The target is large ribosomal subunit protein mL53 from Oomycota.

Target sequence: MAARDVIRFLKKAEISFSSFDSRATGACEFYRQLNATKTKKVNPKCEVVYNVAVHGKSDPLIKLTFINDKQEKYHVPGRDVRDIFNDIEYHCSQIESDLEAQGKSMD

Starting antibody Fv, with each chain numbered sequentially: VH: EVQLVQSGAEVKKPGASVKVSCKASGYNITRRWTHWVRQAPGQGLEWIGGIDPKNGNTVYRRKFQGRVTMTADTSTSTVYMELSSLRSEDTAVYYCARQSLLGPLMVWGQGTLVTVSS VL: DVQVTQSPSSLSASVGDRVTITCRSSQSLYRSSNRYPLSWYLHKPGKAPQLLIYESSIRLSGVPDRFSGSGSGTDFTLTISSLQPEDFATYYCMQNQTSPLTFGQGTKVEIK

The two are predicted to dock like this:
């Protein structure tokens, strides 16, 4: 459910992690949920990309480009996927609020 | 413009039913739950129930279970609340409100006064 | 069911005063670190309620920064740092962790 709500606010999601990084479970699960067929049908224009990272060189990372062109980076070592979605949904709520203040909507 | 527009005030006798409409414009009603909240004179806000217009699923507060029915017509972007077996204590302003992504009620209708009197 | 209880039921204050309203939940609320499913609304006679604060502390876009929310678990507060004439209203907290959604009984703020 969270992934289907969130993807509507995105132009691009880049998820970077090493499959050998034990701290990447949340990033991996975020990618799997966002890349699921049902989720992608909600917003087929959103590009969802997995980037292979070198283990031990960098933290698991989620980079998002939102529909208002704002970009956010989320460093997510050891973070649970629910907490990751909660942080992203906060920004989504602000985007929705700003559009509605202007008399616009997501659709 | 995102908004919810409700049907006009109603005067009913005890035992009757009332059906209040809530028409959405500027967004797709299937994206979010729509909730109904009332305020009786001198009282606070009271949640009645909600509906997911995507599938018609409803949740009602226990005290209204059996007397309230919520429906949605996605083709007209309208949600309805019907309250039956009206009593004088059902006199209130009834609001529809859209639940936002994280659960608060962000967009509200203007309210519909329902007066129940003999 | 989760009940939320507000304090005080009413208060009188002057323009410029700092006003604090509390909301206590019968069960601990939680969403994530520093965010809780508790929102604050302003309600004036003849108008629909207005959302001010959600997730206990996040101010809705367009709401003046004199409004702030804080708290965790069972205890939450709404603070108005410098009361203005337009802030005369009744304020409600609401929890949305579980169904049924429940509102506090309201706090009426009167301007002297």
């Amino acid at each position: 459910m969270a992934a289907r709500d969130v993807i509507r606010f995105l132009k691009k999601a880049e998820i970077s992690f090493s499959s050998f990084d034990s701290r990447a479970t949340g990033a991996c699960e975020f990618y799997r949920q966002l890349n699921a067929t049902k989720t992608k049908k909600v917003n087929p224009k959103c590009e969802v990309v997995y980037n292979v990272a070198v283990h031990g060189k960098s933290d698991p990372l989620i980079k998002l480009t939102f529909i208002n062109d704002k970009q956010e980076k989320y460093h997510v070592p050891g973070r649970d996927v629910r907490d990751i979605f909660n942080d992203i949904e906060y920004h989504c709520s602000q985007i929705e609020s700003d559009l509605e203040a202007q008399g616009k909507s997501m659709d | 413009e995102v908004q919810l527009v409700q049907s006009g005030a109603e005067v009913k006798k005890p035992g009757a039913s009332v059906k209040v409409s809530c028409k959405a414009s500027g967004y797709n009603i299937t994206r979010r739950w729509t909730h109904w909240v009332r305020q009786a004179p001198g009282q606070g806000l009271e949640w009645i129930g909600g509906i997911d217009p995507k599938n018609g699923n409803t949740v009602y507060r226990r005290k209204f279970q059996g007397r309230v029915t919520m429906t949605a017509d996605t083709s007209t972007s309208t949600v309805y609340m019907e309250l039956s077996s009206l009593r004088s204590e059902d006199t209130a302003v009834y609001y529809c409100a859209r639940q936002s992504l994280l659960g608060p009620l962000m967009v509200w209708g203007q309210g519909t006064l329902v007066t129940v009197s003999s | 069911d989760v009940q939320v209880t507000q304090s005080p039921s009413s208060l009188s204050a002057s323009v410029g005063d700092r006003v604090t309203i509390t909301c206590r939940s019968s069960q601990s609320l939680y969403r994530s670190s520093n965010r809780y499913p508790l929102s604050w609304y302003l309600h004036k006679p003849g108008k629909a309620p207005q959302l001010l604060i959600y997730e206990s502390s996040i101010r809705l876009s367009g709401v003046p920064d004199r409004f702030s929310g804080s708290g965790s678990g069972t205890d939450f507060t709404l603070t108005i740092s410098s009361l203005q004439p337009e802030d005369f209203a009744t304020y409600y907290c609401m929890q949305n962790q579980t169904s049924p959604l429940t509102f506090g009984q309201g706090t009426k703020v009167e301007i002297k």

All structures and effects described here are computed, and none has been measured in an experiment.

## Round 1: heavy R98S

Heavy R98, in CDR-H3, forms a salt bridge with target E100. What happens when it becomes serine?

Computed binding goes down, and the starting antibody remains the working design. The variant cannot be placed reliably on the target. Serine is short and uncharged, so the likely cost is the loss of a positive charge that reaches the glutamate.

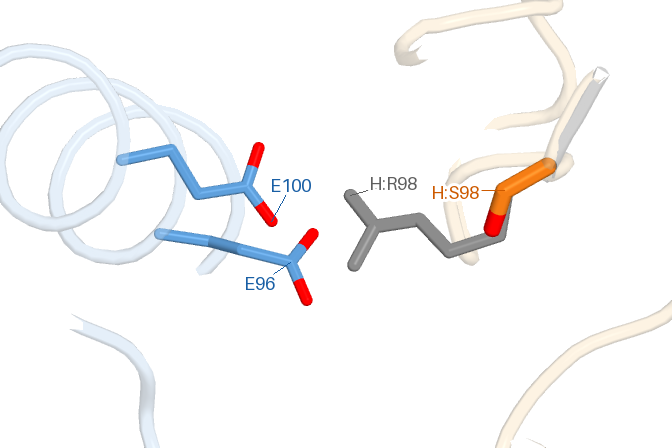
Heavy R98S is overlaid on the earlier pose, with the old side chain gray, the new one orange, and target E96 and E100 blue. Throughout, dashed lines are the polar contacts of just the one model drawn; some don't hold up in repeat predictions, and the text doesn't count them.

## Round 2: heavy D52N and L101S

Heavy D52 in CDR-H2 has no consistent target contact, while heavy L101 in CDR-H3 rests against target D5, E89 and C92. How do D52N and L101S fare together?

The pair is predicted to diminish binding and is set aside. No dependable bound structure emerges. One edit removes a negative charge and the other a hydrophobic side chain, and this round cannot show which is responsible.

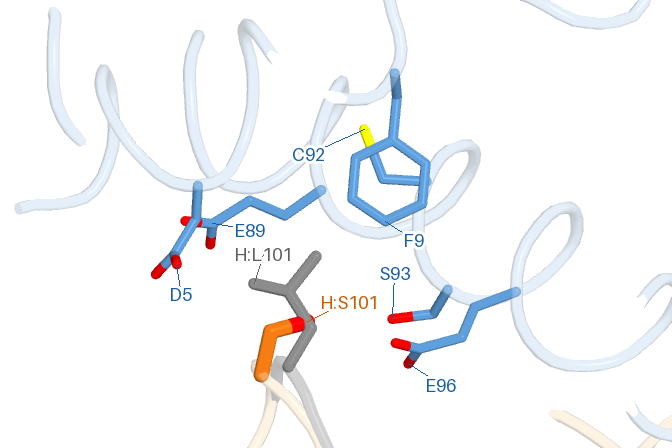
Heavy L101S is overlaid on the earlier pose near target D5, E89, C92, S93 and E96.

## Round 3: heavy M106L and light S33R

Heavy M106 in CDR-H3 lies against target S97, and light S33 in CDR-L1 has no regular partner on the target. What follows from making them leucine and arginine, respectively?

Computed binding goes up, and both edits enter the working design. Heavy L106 touches target E100 as well as S97, and light R33 forms a salt bridge with target D87, which light R35 gives up. Heavy S100 gains a hydrogen bond to target E100, while light S61 loses its bond to target D98. A better-fitting leucine and a well-placed positive charge are both plausible causes, but neither edit is tested alone.

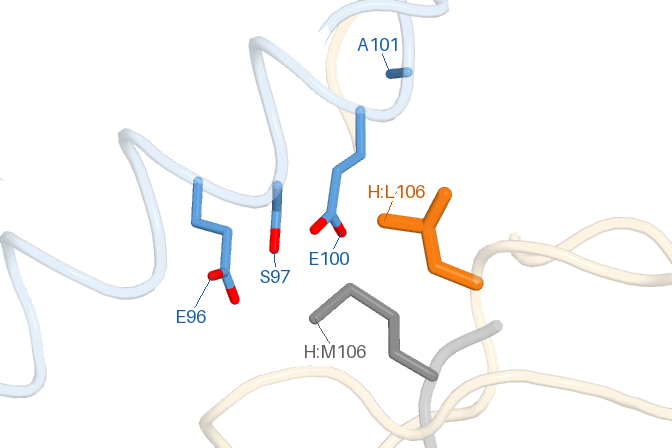
Heavy M106L is shown with target E96, S97, E100 and A101.

## Round 4: heavy L101S

Heavy L101 now contacts target M1, E89, C92 and S93, and has a backbone hydrogen bond with target E96. What does L101S do by itself?

The edit is computed to be favorable and is carried forward. Heavy S101 hydrogen-bonds to target S93. Light E55 comes against target Y90 and light S61 gains a backbone hydrogen bond with target D98, although heavy G26 and R31 lose contacts. A small polar residue may let the antibody settle better along this polar helix. The result of round 2 may therefore reflect heavy D52N or the different background.

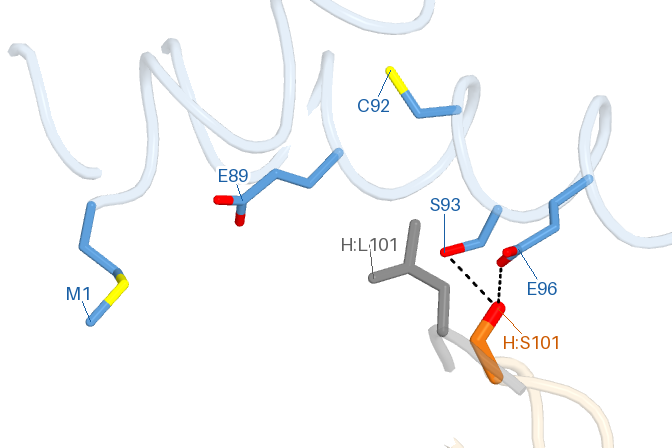
Heavy L101S appears beside target M1, E89, C92, S93 and E96.

## Round 5: heavy V107H

Heavy V107 in CDR-H3 only grazes target E100. How does histidine do in its place?

Computed binding drops sharply, so valine stays. The model gives no trustworthy arrangement of the complex. So faint a contact does not explain the loss; perhaps the larger, more polar ring disturbs the base of the loop.

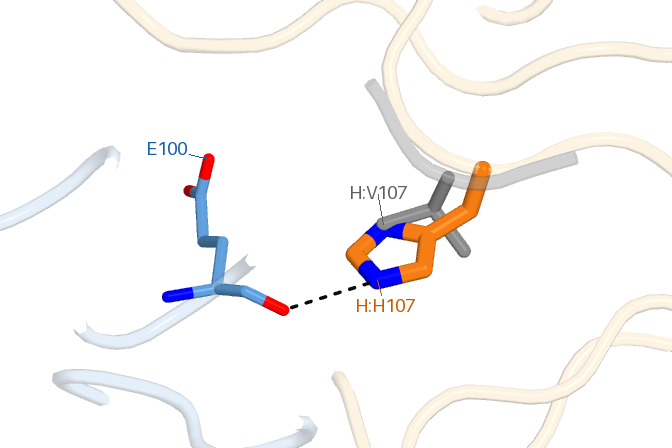
Heavy V107H is drawn with target E100.

## Round 6: heavy Y27H

In CDR-H1, heavy Y27 brushes target S105 and D107. What is the effect of exchanging its ring for histidine's?

Predicted binding is essentially unchanged, and the working design keeps tyrosine. Histidine makes the same glancing contacts, and heavy E1 comes against target G103. This position seems to contribute too little for the choice between these rings to matter.

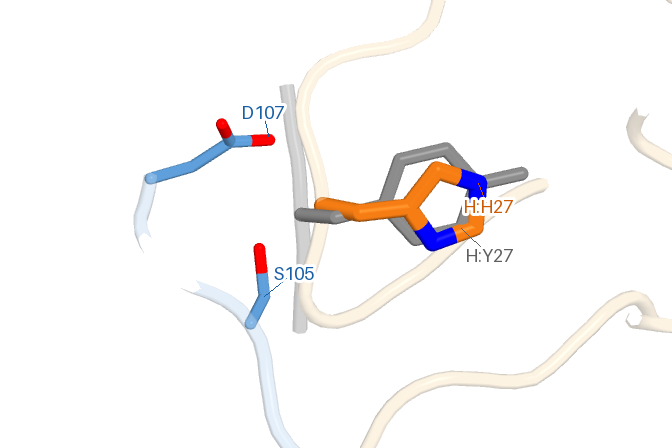
Heavy Y27H is shown near target S105 and D107.

## Round 7: heavy S100H

Heavy S100 in CDR-H3 is now only in faint contact with target S97 and E100. What comes of putting histidine there?

This edit is computed to be unfavorable and is not kept. Heavy H100 presses against target S93 and S97 and hydrogen-bonds to their backbone. Light Y54 gains contact with target S97, but light S61 loses its backbone hydrogen bond with target D98. The ring may win local contacts at the expense of the fit elsewhere.

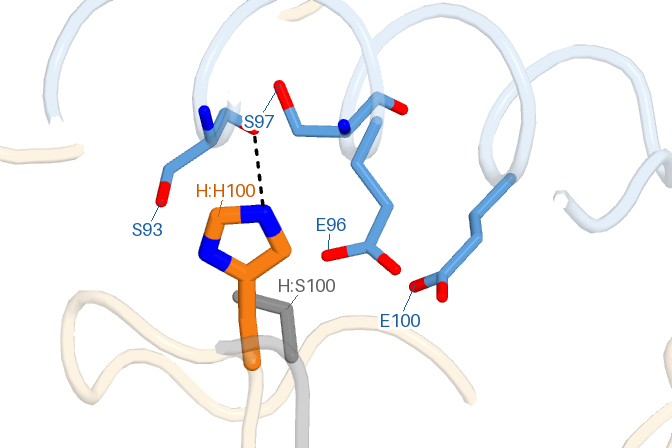
Heavy S100H appears with target S93, E96, S97 and E100.

## Round 8: heavy R32Y and R98Y

Heavy R32 in CDR-H1 forms a salt bridge with target E96, as heavy R98 does with target E100. What if both become tyrosine?

The edits are predicted to diminish binding greatly, and both arginines stay. No reliable complex is obtained. Tyrosine offers bulk but no positive charge, which probably leaves these neighboring glutamates without partners. That agrees with round 1, though the share due to heavy R32Y is unknown.

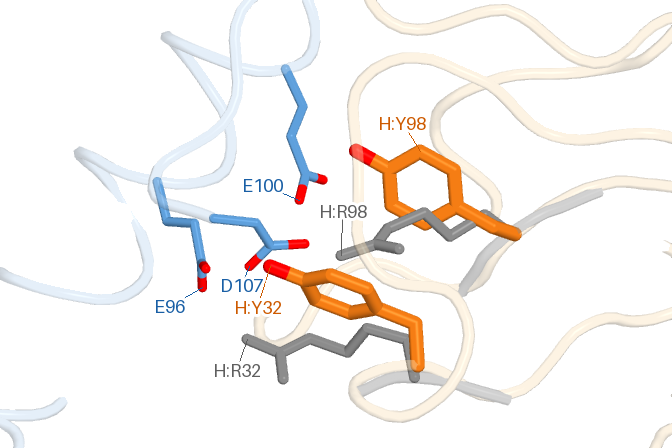
Heavy R32Y and R98Y are overlaid on the earlier pose with target E96, E100 and D107.

## Round 9: heavy P104A

Heavy P104 sits in CDR-H3 without any persistent target contact. How does the design respond to alanine?

The edit is predicted to boost binding and joins the working design. Alanine has no lasting contact either, but light Y54 now meets target S97. The benefit is presumably indirect: removing proline's backbone constraint may let the loop and its neighbors sit more comfortably.

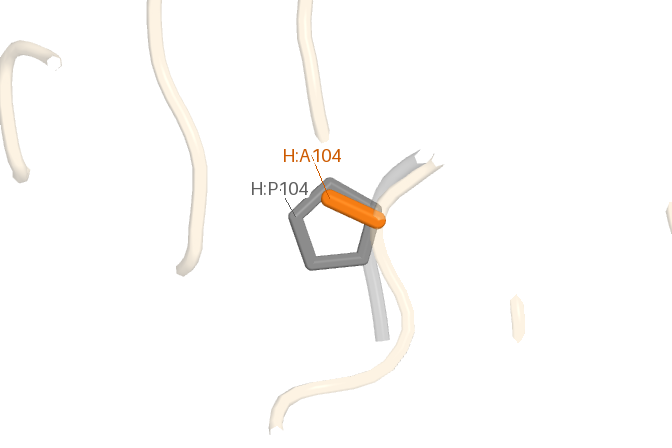
Heavy P104A is shown with no target residue close enough to draw.

## Round 10: heavy S101L

Heavy S101 hydrogen-bonds to target S93. With heavy A104 in place, what does a return to leucine do?

Computed binding goes down steeply, and serine is retained. Leucine recovers its contacts with target M1, E89, C92 and S93 and its backbone hydrogen bond with target E96. However, heavy L106 parts from target A101, light R33 loses a salt bridge with target D83, and light S61 loses its bond with target D98. Read with round 4, this suggests that bulk here shifts the antibody away from more useful interactions.

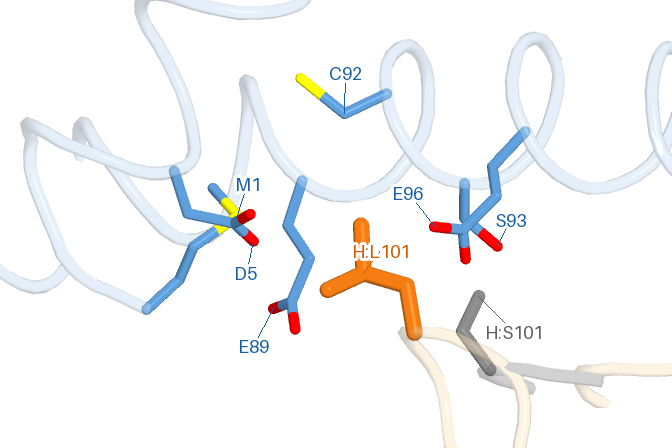
Heavy S101L is drawn among target M1, D5, E89, C92, S93 and E96.

## Round 11: light Y54G

Light Y54, a framework residue next to CDR-L2, lies against target Q94 and S97. What happens with glycine instead?

The change is computed to be strongly unfavorable and is dropped. The variant has no convincing placement on the target. Removing the ring probably leaves a gap against the helix, and glycine may also loosen the adjoining loop.

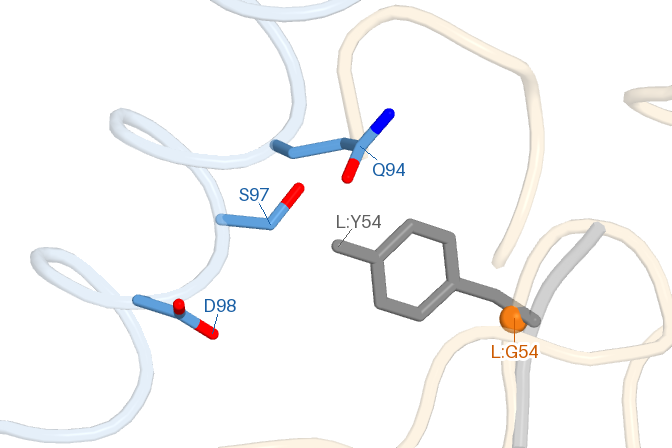
Light Y54G is overlaid on the earlier pose beside target Q94, S97 and D98.

## Round 12: heavy L106V and light Y54D

Heavy L106 covers target S97, E100 and A101, next to where light Y54 meets target Q94 and S97. How do valine and aspartate, respectively, serve there?

Predicted binding falls a long way, and neither edit is adopted. The bound structure is too uncertain to read. Valine has less reach than leucine, and aspartate replaces an aromatic surface with a negative charge near an acidic helix. Either could hurt, and their effects cannot be separated here.

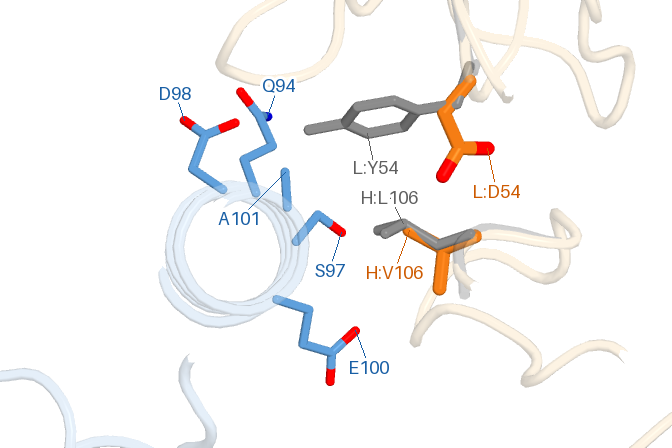
Heavy L106V and light Y54D are overlaid on the earlier pose with target Q94, S97, D98, E100 and A101.

## Round 13: light R35P and S61R

Light R35 in CDR-L1 leans on target Y90. Light S61 in CDR-L2 touches target D98 and shares a backbone hydrogen bond with it. What do R35P and S61R do together?

They are computed to be highly unfavorable, leaving the working design as it is. Light P35 hardly reaches target Y90, and nearby light R33 loses its salt bridge with target D87. Heavy L106 also loses target A101. Light R61 keeps the interactions with target D98 and adds contact with target Q102. Distortion of CDR-L1 by proline is a reasonable suspicion, though the arginine may contribute.

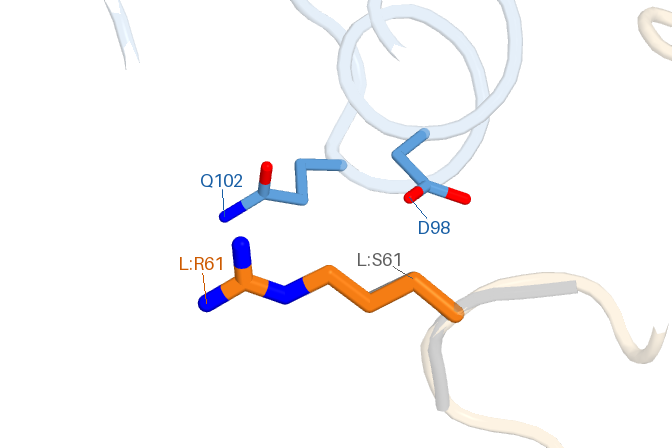
Light S61R is shown with target D98 and Q102.

## Round 14: light S61V

Light S61 still has its contact and backbone hydrogen bond with target D98. What if it alone changes, to valine?

Computed binding stays about level, and serine remains. Valine preserves both interactions and reaches target Q102, while light R33 loses its salt bridge with target D83. The hydrogen bond survives with serine, arginine and valine, so it probably needs no particular side chain. This tolerance fits the suspicion about light R35P without proving it.

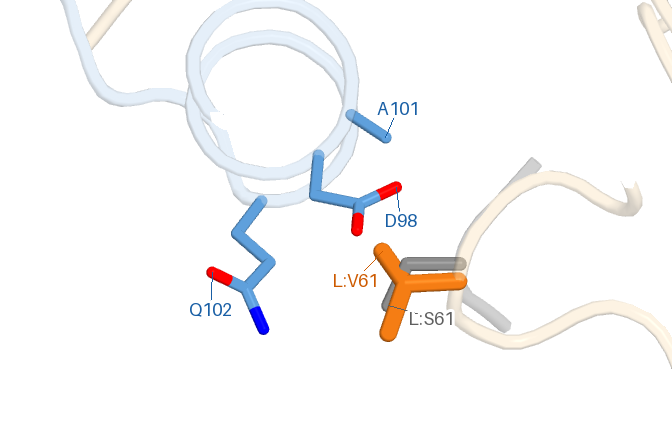
Light S61V appears next to target D98, A101 and Q102.

## Round 15: heavy R98H

Heavy R98 continues to pair with target E100. How does histidine compare?

A large fall in computed binding follows, so arginine stays. The variant yields no credible docked structure. Histidine is shorter and mostly uncharged at neutral pH, so, like serine and tyrosine, it probably cannot sustain the salt bridge.

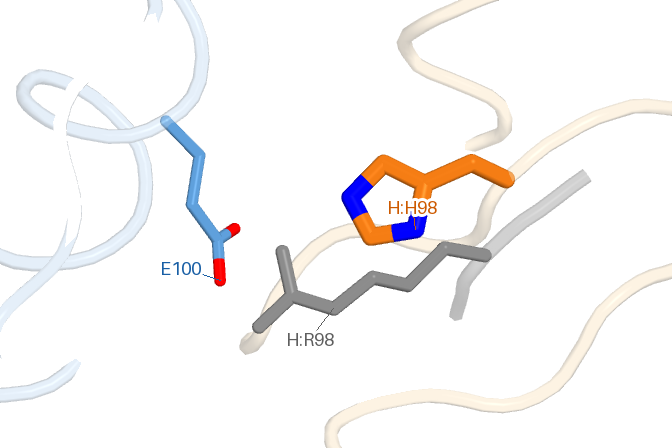
Heavy R98H is drawn beside target E100.

## Round 16: light L60A

Light L60 in CDR-L2 sits against target S97 and A101. What is the result of changing it to alanine?

The edit is predicted to diminish binding severely and is left out. The model cannot settle on a bound arrangement. These target residues are small, so the antibody likely needs leucine's longer nonpolar side chain to fill the space over them.

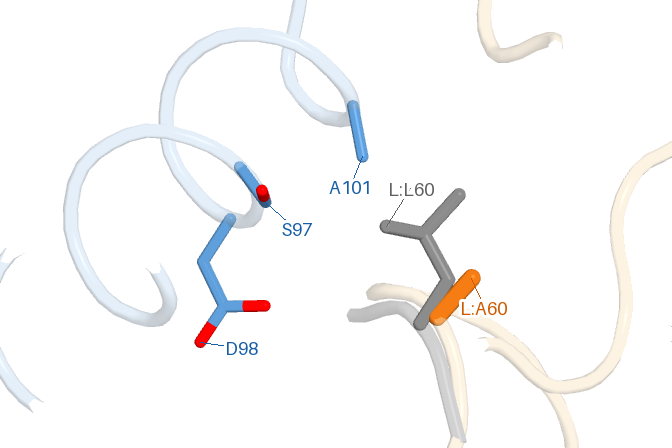
Light L60A is shown with target S97, D98 and A101.

## What the predictions favor

The best design overall is the working design from round 9, which carries heavy L101S, P104A and M106L with light S33R. Its computed binding is far better than that of the start, and its interface is predicted with moderate confidence.

Final sequence: VH: EVQLVQSGAEVKKPGASVKVSCKASGYNITRRWTHWVRQAPGQGLEWIGGIDPKNGNTVYRRKFQGRVTMTADTSTSTVYMELSSLRSEDTAVYYCARQSSLGALLVWGQGTLVTVSS VL: DVQVTQSPSSLSASVGDRVTITCRSSQSLYRSRNRYPLSWYLHKPGKAPQLLIYESSIRLSGVPDRFSGSGSGTDFTLTISSLQPEDFATYYCMQNQTSPLTFGQGTKVEIK

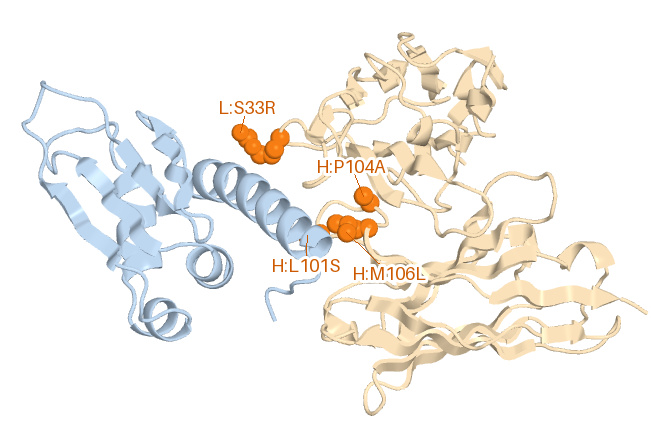
The whole final complex is shown with the target pale blue, the antibody pale orange, and side chains that differ from the start as orange spheres.

The modelled site is mainly an acidic helical stretch, target D83 to Q102, and the loop after it. The predictions favor long, positively charged side chains along it: light R33 at target D83 and D87, heavy R32 at target E96, heavy R98 at target E100, and heavy R31 at target D107. The evidence is firmest for heavy R98, since heavy R32 and light R33 change only alongside other edits and heavy R31 is never edited.

Between the charges, the predictions favor aromatic or leucine side chains over target Q94, S97 and A101, supplied by light Y54, light L60 and heavy L106. Heavy L102 and light R35, E55 and I58 surround target Y90. Within CDR-H3, small residues do better than the alternatives tried: serine at heavy 100 and 101, and alanine at heavy 104. Heavy 27 tolerates histidine, and light 61 tolerates valine.

The predictions argue against removing the charge at heavy 98, trimming light 54 or 60, and possibly placing proline at light 35. They also disfavor added bulk at heavy 100, 101 or 107, even where the larger side chain makes new contacts of its own.